Designing a Small Binder for Sigma-70

The binder covers a mostly helical surface of the RNA polymerase subunit sigma-70 from Pseudomonadota, where aromatic and aliphatic side chains lie beside a short loop and several charged residues. It is a 63-residue minibinder with three helices.

Target sequence: MPSQSEQEVRKGLPALLPRMWRYSLVLSKKRDIADDLTQSGAERALNKASQYQSGTRLDAWTFSIISSIWKNQLRSDSVRRGQGVQSVDEVELEAVGSDSETNIFGVQVLNLVMKLPSEQKDVVFLVYVEGYSYKEAASVLDIPIGTVMSRLAAGRKKINEAVNATSTTKQGGL

Starting binder: MSLKENYKLKAERLFKELKENGKNMTQDEKEKILQQLEFVHAVFGPSAFSDEDLEEAFRIVAQ

Predicted starting complex, target first:
């Protein structure tokens, strides 16, 4: 018998898939890995749907699942596919299901976020792309809020450096 | 429009919303706006979102 949690997951998950894919792409930088990670996240969400607490934020729960799977892949045998096989030089992402605040900062900063160190990507994506508060991001990632704040400060600094390098630095060569 | 100009316009809109409707926002809503304004200031500099406006945003959110 499907529980209310299972019914909520089954009903809500399809609308979340584009946002899950966007997160997976930011983490992995590779389209095929992002496809696999999104599929694994969706399958795990369905298999563990009875563990979802009815009435809480489903999107936060699915992002925590994606984060867990990715961390396991990094530890066990992270797959480095060839950078030239199917690289994502320009991210063609669609902000589906986002509110207006998410759209303000989401799509335009994604390329910069993808270049961040691994430990900063998830926090920066959740706060600056998905619009989560510091507290919400800490809960999703199961880390102290002080860690969220320090990683965001480091992420902002690196993004500033990247923005300044693009706007002030001449292209190498001609 | 440049990335910087786009974020500048969005920061101006968010700051106006905070000033005009901050009393009617939850603390969480105000903090989310402040986080975005801090991002624009830190990443694109005071020409995109000024030091003075950031200080005002902090004051609104602290109250």
């Amino acid at each position: 018998m499907p529980s209310q949690s299972e019914q909520e997951v089954r009903k809500g998950l399809p609308a979340l898939l584009p946002r899950m894919w966007r997160y997976s792409l930011v983490l992995s930088k590779k389209r095929d890995i992002a496809d696999d990670l999104t599929q694994s996240g969706a399958e795990r969400a369905l298999n563990k749907a009875s563990q979802y607490q009815s009435g809480t934020r489903l999107d936060a729960w699915t992002f925590s699942i994606i984060s867990s799977i990715w961390k396991n892949q990094l530890r066990s045998d992270s797959v480095r596919r060839g950078q030239g096989v199917q690289s994502v030089d320009e991210v063609e992402l669609e902000a589906v299901g986002s509110d207006s605040e998410t759209n303000i900062f989401g799509v335009q900063v994604l390329n910069l976020v993808m270049k961040l160190p691994s430990e900063q990507k998830d926090v920066v994506f959740l706060v600056y792309v998905e619009g989560y508060s510091y507290k919400e991001a800490a809960s999703v990632l199961d880390i102290p809020i002080g860690t969220v704040m320090s990683r965001l400060a480091a992420g902002r600094k690196k993004i500033n450096e990247a923005v300044n390098a693009t706007s002030t630095t001449k292209q190498g060569g001609l | 429009m440049s990335l910087k100009e786009n974020y500048k316009l969005k920061a101006e809109r968010l700051f106006k919303e905070l000033k005009e409707n901050g009393k009617n926002m939850t603390q969480d809503e105000k903090e989310k706006i402040l986080q975005q304004l801090e991002f624009v200031h830190a990443v694109f500099g005071p020409s995109a979102f000024s030091d003075e406006d950031l200080e005002e945003a902090f004051r609104i959110v602290a109250q």

All structures here are computed, not measured, so every effect on binding is a prediction. Each mutant is built from and compared with the baseline, the best design so far.

Q: Weaker or stronger in the prediction: the binder with Lys32→His/Gln35→Ile?

A: Weaker, and the mutant cannot be placed reliably. In the binder's second helix, Lys32 forms a salt bridge with the target's Glu136, while Gln35 hydrogen-bonds to the backbone of target Tyr132 and Tyr134. Histidine is mostly uncharged and isoleucine's side chain cannot hydrogen-bond, so either swap could be responsible.

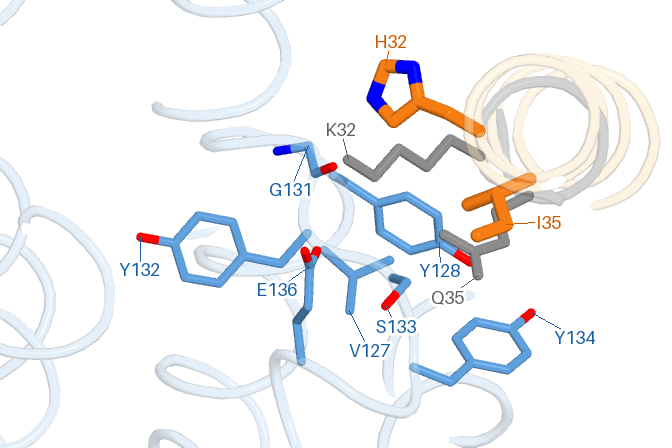
Lys32→His/Gln35→Ile near target Tyr132, Tyr134 and Glu136, with old side chains gray, new ones orange and target residues blue. Throughout, dashed lines are the polar contacts of just the one model drawn; a bond that most other predictions lack is treated as absent in the text.

Q: Could Asn6→His/Phe58→Met cost the binder some of its predicted grip on the target?

A: No, the modeled grip tightens greatly. In the first helix, Asn6 has no lasting contact, but His6 rests against the target's Phe105, which the binder's Met1 now reaches too. Position 58, in the third helix, has no steady contact before or after. Covering the aromatic ring plausibly explains the gain, though the swaps are not tested separately. Both enter the baseline.

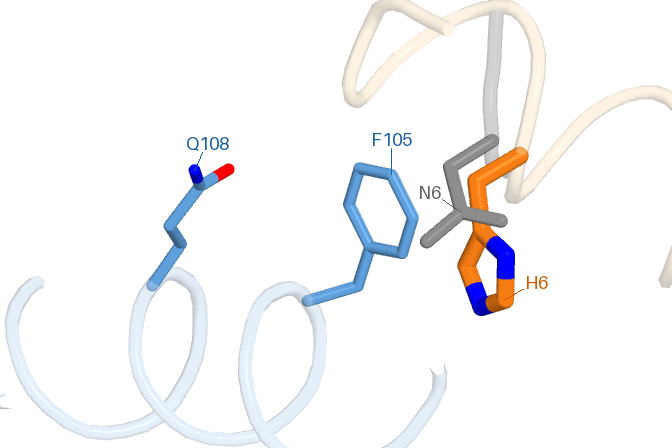
Asn6→His beside target Phe105 and Gln108.

Q: What happens to predicted binding if we go with Asp28→Asn/Ala42→Gly?

A: It improves. The binder's Asp28 sits near the like-charged target Glu136, whereas neutral Asn28 hydrogen-bonds to target Ser133. Farther along the second helix, Gly42 only grazes target Arg156 and Asn160, giving up alanine's packing and backbone hydrogen bond. Relief of repulsion is a likely explanation, but glycine's share is unknown. Both swaps are carried forward.

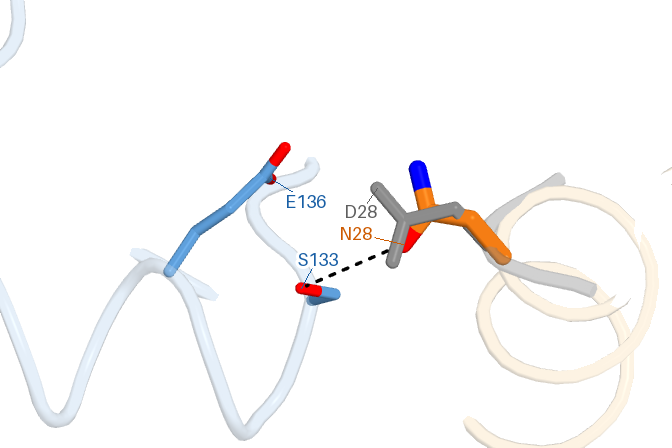
Asp28→Asn beside target Ser133 and Glu136.

Q: Is the binder with Asn28→Met/Lys32→Asp expected to be weaker or stronger?

A: Much weaker, with no dependable placement. Methionine lacks the amide that bonds to the target's Ser133, and aspartate puts a negative charge where lysine pairs with target Glu136. Repulsion may therefore replace attraction.

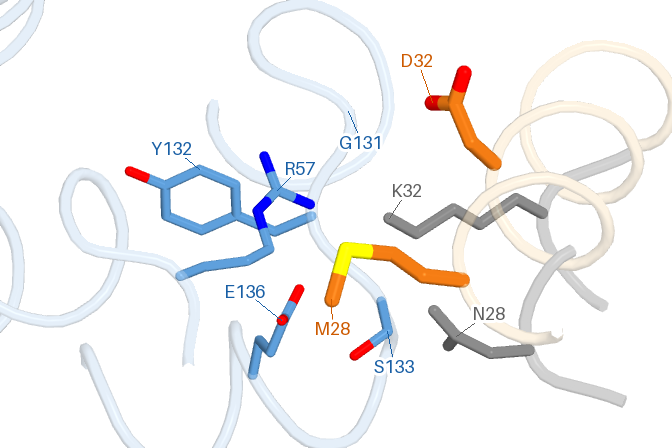
Asn28→Met/Lys32→Asp near target Arg57, Ser133 and Glu136.

Q: Could Glu38→Ser/Phe39→Ile loosen the modeled grip?

A: Yes, sharply, and the binder's position becomes uncertain. In its second helix, Glu38 hydrogen-bonds to the target's Tyr134 and Phe39 leans on target Tyr128. Serine may be too short for the first job, and branched isoleucine a poor substitute for a flat ring.

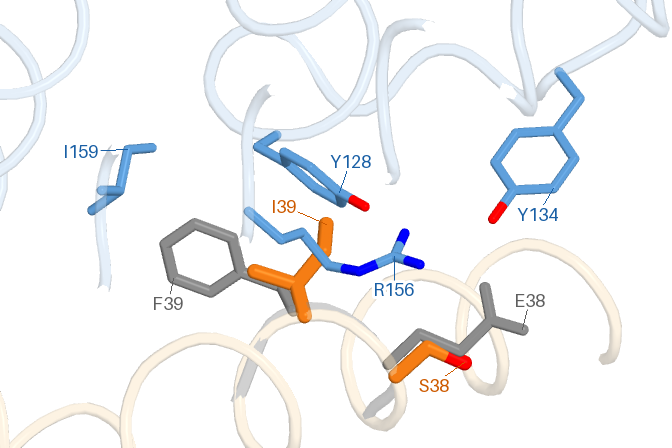
Glu38→Ser/Phe39→Ile overlaid on the baseline's pose, near target Tyr128 and Tyr134.

Q: What happens to computed binding with Tyr7→Phe/Phe39→Trp?

A: It gets much weaker. The binder's Phe7, like the tyrosine, touches target Val109 from the first helix. Trp39 keeps target Tyr128 and adds Ile159, while binder Lys32 and Gln36 gain contacts with target Gly131 and the Tyr128 backbone. These contacts do not explain the loss, though the missing hydroxyl or the larger ring might.

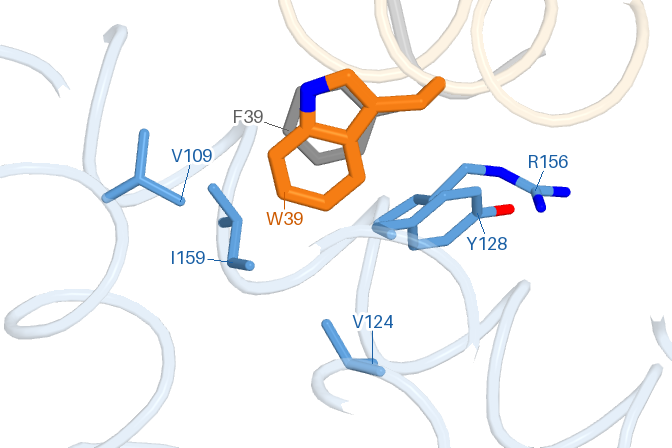
Phe39→Trp near target Tyr128 and Ile159.

Q: Weaker or stronger, as modeled: the binder with Met1→His/Tyr7→Phe?

A: Far weaker. At the binder's tip, His1 loses methionine's hold on target Phe105, while Phe7 still meets target Val109. The lost hydrophobic contact may matter. Tyr7→Phe also comes under suspicion, since both mutants carrying it fare badly, but it is never tested alone.

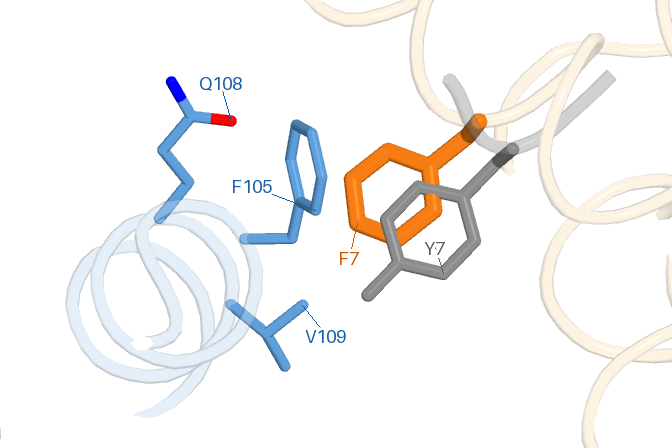
Tyr7→Phe near target Phe105, Gln108 and Val109.

Q: Could Lys32→Arg/Gln35→Arg cost the binder some of its expected grip?

A: Yes, a great deal, and the binder shifts. Arg32 trades the salt bridge to target Glu136 for a bond to the Val129 backbone, near the like-charged target Arg22. Arg35 keeps the backbone bond to target Tyr132 but loses the one to Tyr134. The binder's Leu3 and His6 leave target Phe105, and Asn28 leaves Ser133. New contacts with target Ile104 and Val163 apparently do not compensate.

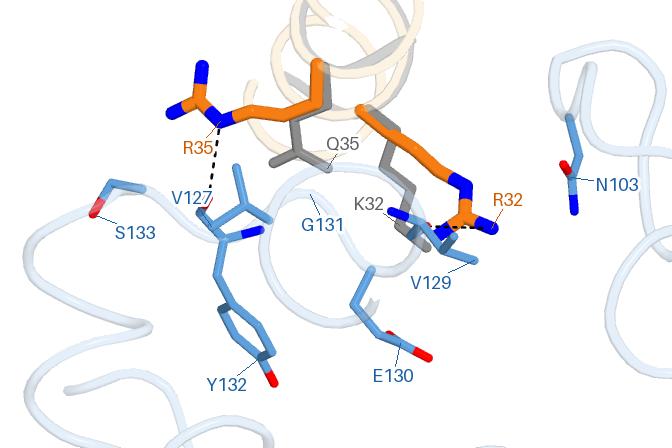
Lys32→Arg/Gln35→Arg near target Val129, Gly131 and Tyr132, with the old binder overlaid on the new pose.

Q: What does the prediction say about binding if we go with Gly42→Val/Val43→Arg?

A: It gets much weaker, and no trustworthy arrangement emerges. The binder's Val43 nestles against target Arg156 and Ile159, with its backbone bonded to Asn160, which Gly42 just brushes. Valine at 42 may crowd this spot, and arginine at 43 would bring a positive charge toward Arg156.

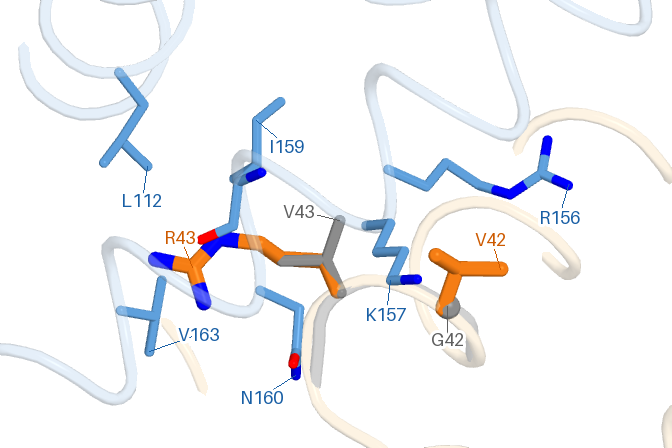
Gly42→Val/Val43→Arg overlaid on the baseline's pose, near target Arg156, Ile159 and Asn160.

Q: Weaker or stronger in the model: the binder with His6→Phe/Gln35→Tyr?

A: Much weaker. The binder's Phe6 keeps target Phe105 and adds Glu101 and Thr102. Tyr35 preserves glutamine's packing against target Val127, Ser133 and Tyr134 but loses both backbone hydrogen bonds. This suggests that filling the space cannot replace the amide's bonding, although Phe6 may share the blame.

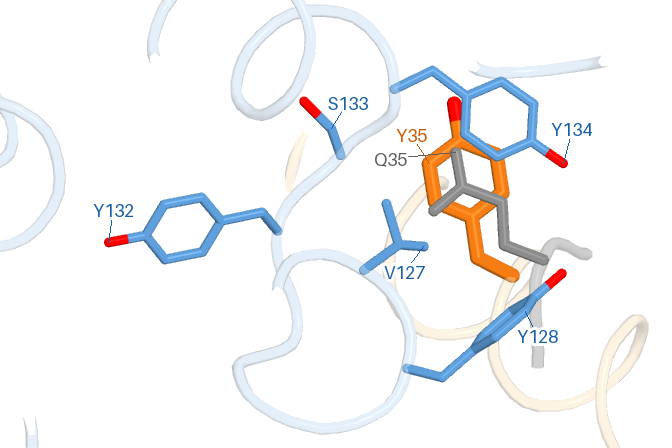
Gln35→Tyr near target Val127, Tyr132, Ser133 and Tyr134.

Q: Could Met1→Thr/Gln35→Arg reduce the predicted grip?

A: Yes, the grip loosens, and the binder moves. Thr1 touches target Ser167 instead of Phe105, and Arg35 again keeps the Tyr132 bond but not the Tyr134 one. The first helix meets target Ile104 as Leu3 and His6 leave Phe105, and Asn28 lets go of Ser133. Both Arg35 mutants shift similarly, hinting that the long side chain displaces the binder.

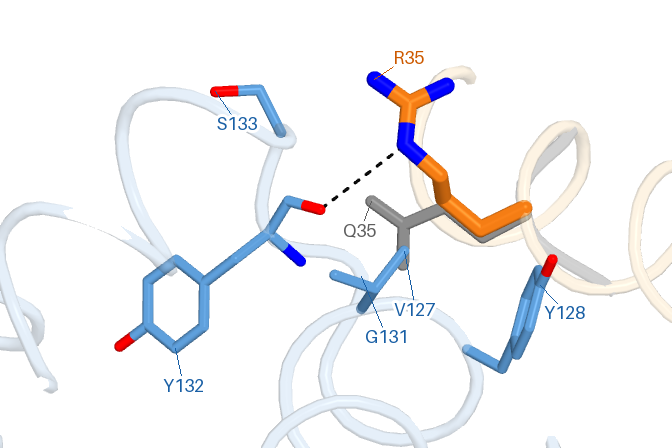
Gln35→Arg near target Val127, Gly131 and Tyr132, with the old binder overlaid on the new pose.

Q: What happens to modeled binding if we go with Glu38→Arg/Val43→Ala?

A: It falls steeply, leaving the placement in doubt. Arginine reverses the charge of the binder residue that bonds to target Tyr134, not far from target Arg156. Alanine offers less hydrophobic surface than valine to Arg156 and Ile159. Either could hurt.

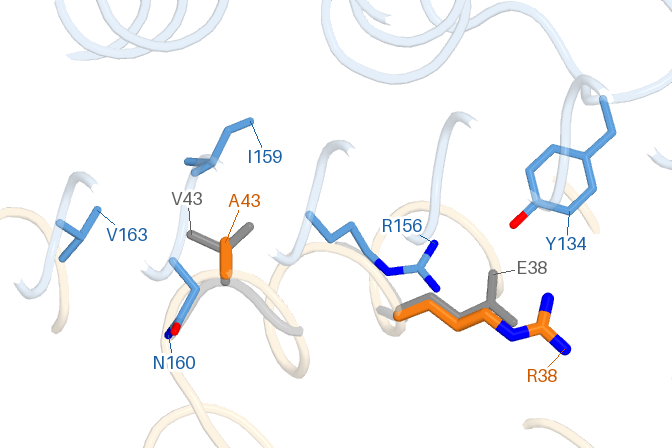
Glu38→Arg/Val43→Ala overlaid on the baseline's pose, near target Tyr134, Arg156 and Ile159.

Q: Is the binder with Glu38→Lys/Phe39→Thr predicted to be weaker or stronger?

A: Far weaker, with no convincing fit. Lysine cannot accept a hydrogen bond from target Tyr134 as glutamate can, and small, polar threonine probably cannot cover target Tyr128 as phenylalanine does.

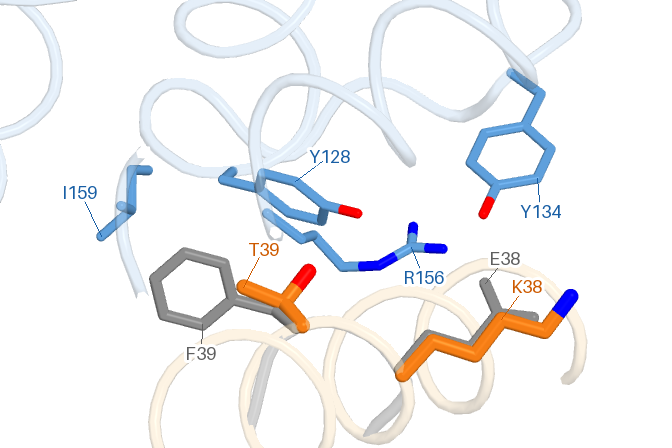
Glu38→Lys/Phe39→Thr overlaid on the baseline's pose, near target Tyr128, Tyr134 and Arg156.

Q: Could Asn28→Asp/Glu38→Arg cost the binder some of its computed grip?

A: Yes, much of it, and the binder has no settled position. Asp28 replaces the partner of target Ser133 with the charge that originally sat unfavorably near target Glu136. Arg38 again removes the carboxylate that bonds to target Tyr134. Both changes plausibly contribute.

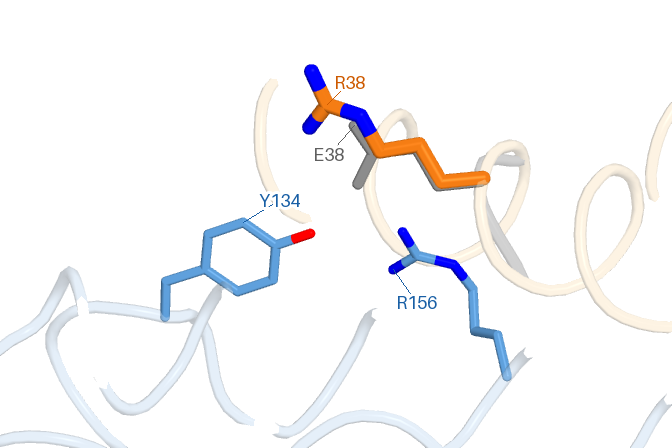
Glu38→Arg overlaid on the baseline's pose, near target Tyr134 and Arg156.

Q: What is expected to happen to binding with Ser2→Asp/Val43→Met?

A: It gets much weaker, and the binder cannot be located with confidence. Its Ser2, ahead of the first helix, only skims target Phe105, and aspartate adds charge there. Methionine is hydrophobic but longer than valine, so the site by target Arg156 and Ile159 may select for shape too.

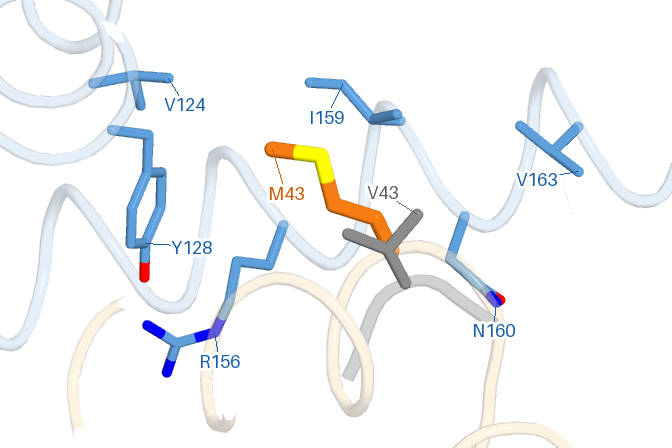
Val43→Met near target Arg156, Ile159 and Asn160.

Q: Weaker or stronger, by prediction: the binder with Ser2→Asn/Glu38→Asp?

A: Much weaker. The binder's Asn2 loses serine's faint contact with target Phe105. The shorter Asp38 gives up target Tyr134 for a hydrogen bond to Tyr128 and a salt bridge with Arg156. Those look attractive, so reaching Tyr134 may matter more than charge alone, though Asn2's part is unresolved.

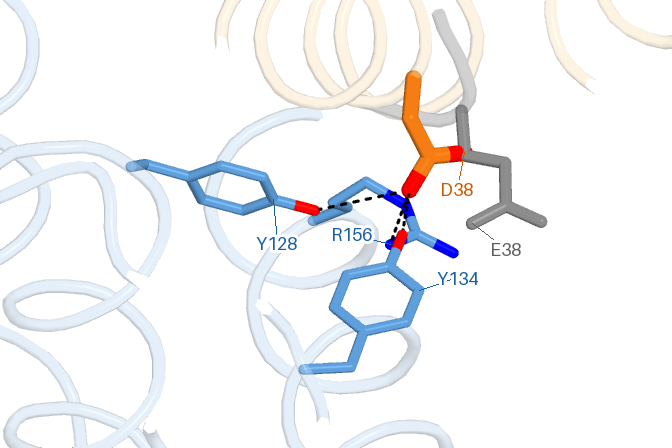
Glu38→Asp near target Tyr128, Tyr134 and Arg156.

The best design overall carries Asn6→His/Asp28→Asn/Ala42→Gly/Phe58→Met. It is predicted to bind far better than the start, with a confidently modeled interface.

Final binder: MSLKEHYKLKAERLFKELKENGKNMTQNEKEKILQQLEFVHGVFGPSAFSDEDLEEAMRIVAQ

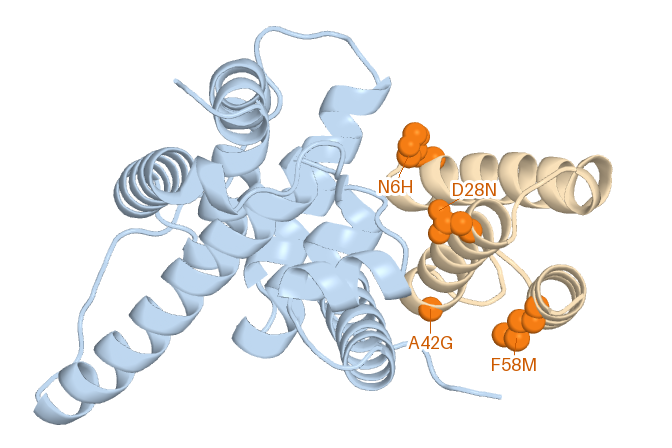
The final complex, target pale blue and binder pale orange, with side chains that differ from the start as orange spheres.

Because the swaps come in pairs, what this target wants from each position is an inference. At the binder's N-terminal end, the predictions favor Met1, Leu3 and His6 gathered around target Phe105, with Tyr7 against Val109. Along the target's loop, they favor neutral Asn28 for Ser133, positive Lys32 for Glu136, and the Gln35 amide for the backbone of Tyr132 and Tyr134. Farther along the binder's second helix, they favor Glu38, long enough to reach target Tyr134, aromatic Phe39 against Tyr128, a tiny residue at 42, compact hydrophobic Val43 against Arg156 and Ile159, and Phe44 against Val163.

The predictions disfavor acidic residues at binder positions 28 and 32, side chains at 35 that give up a backbone hydrogen bond, and shorter or positive ones at 38. They also argue against resizing 39 or 43, and against adding contacts at the expense of those already in place.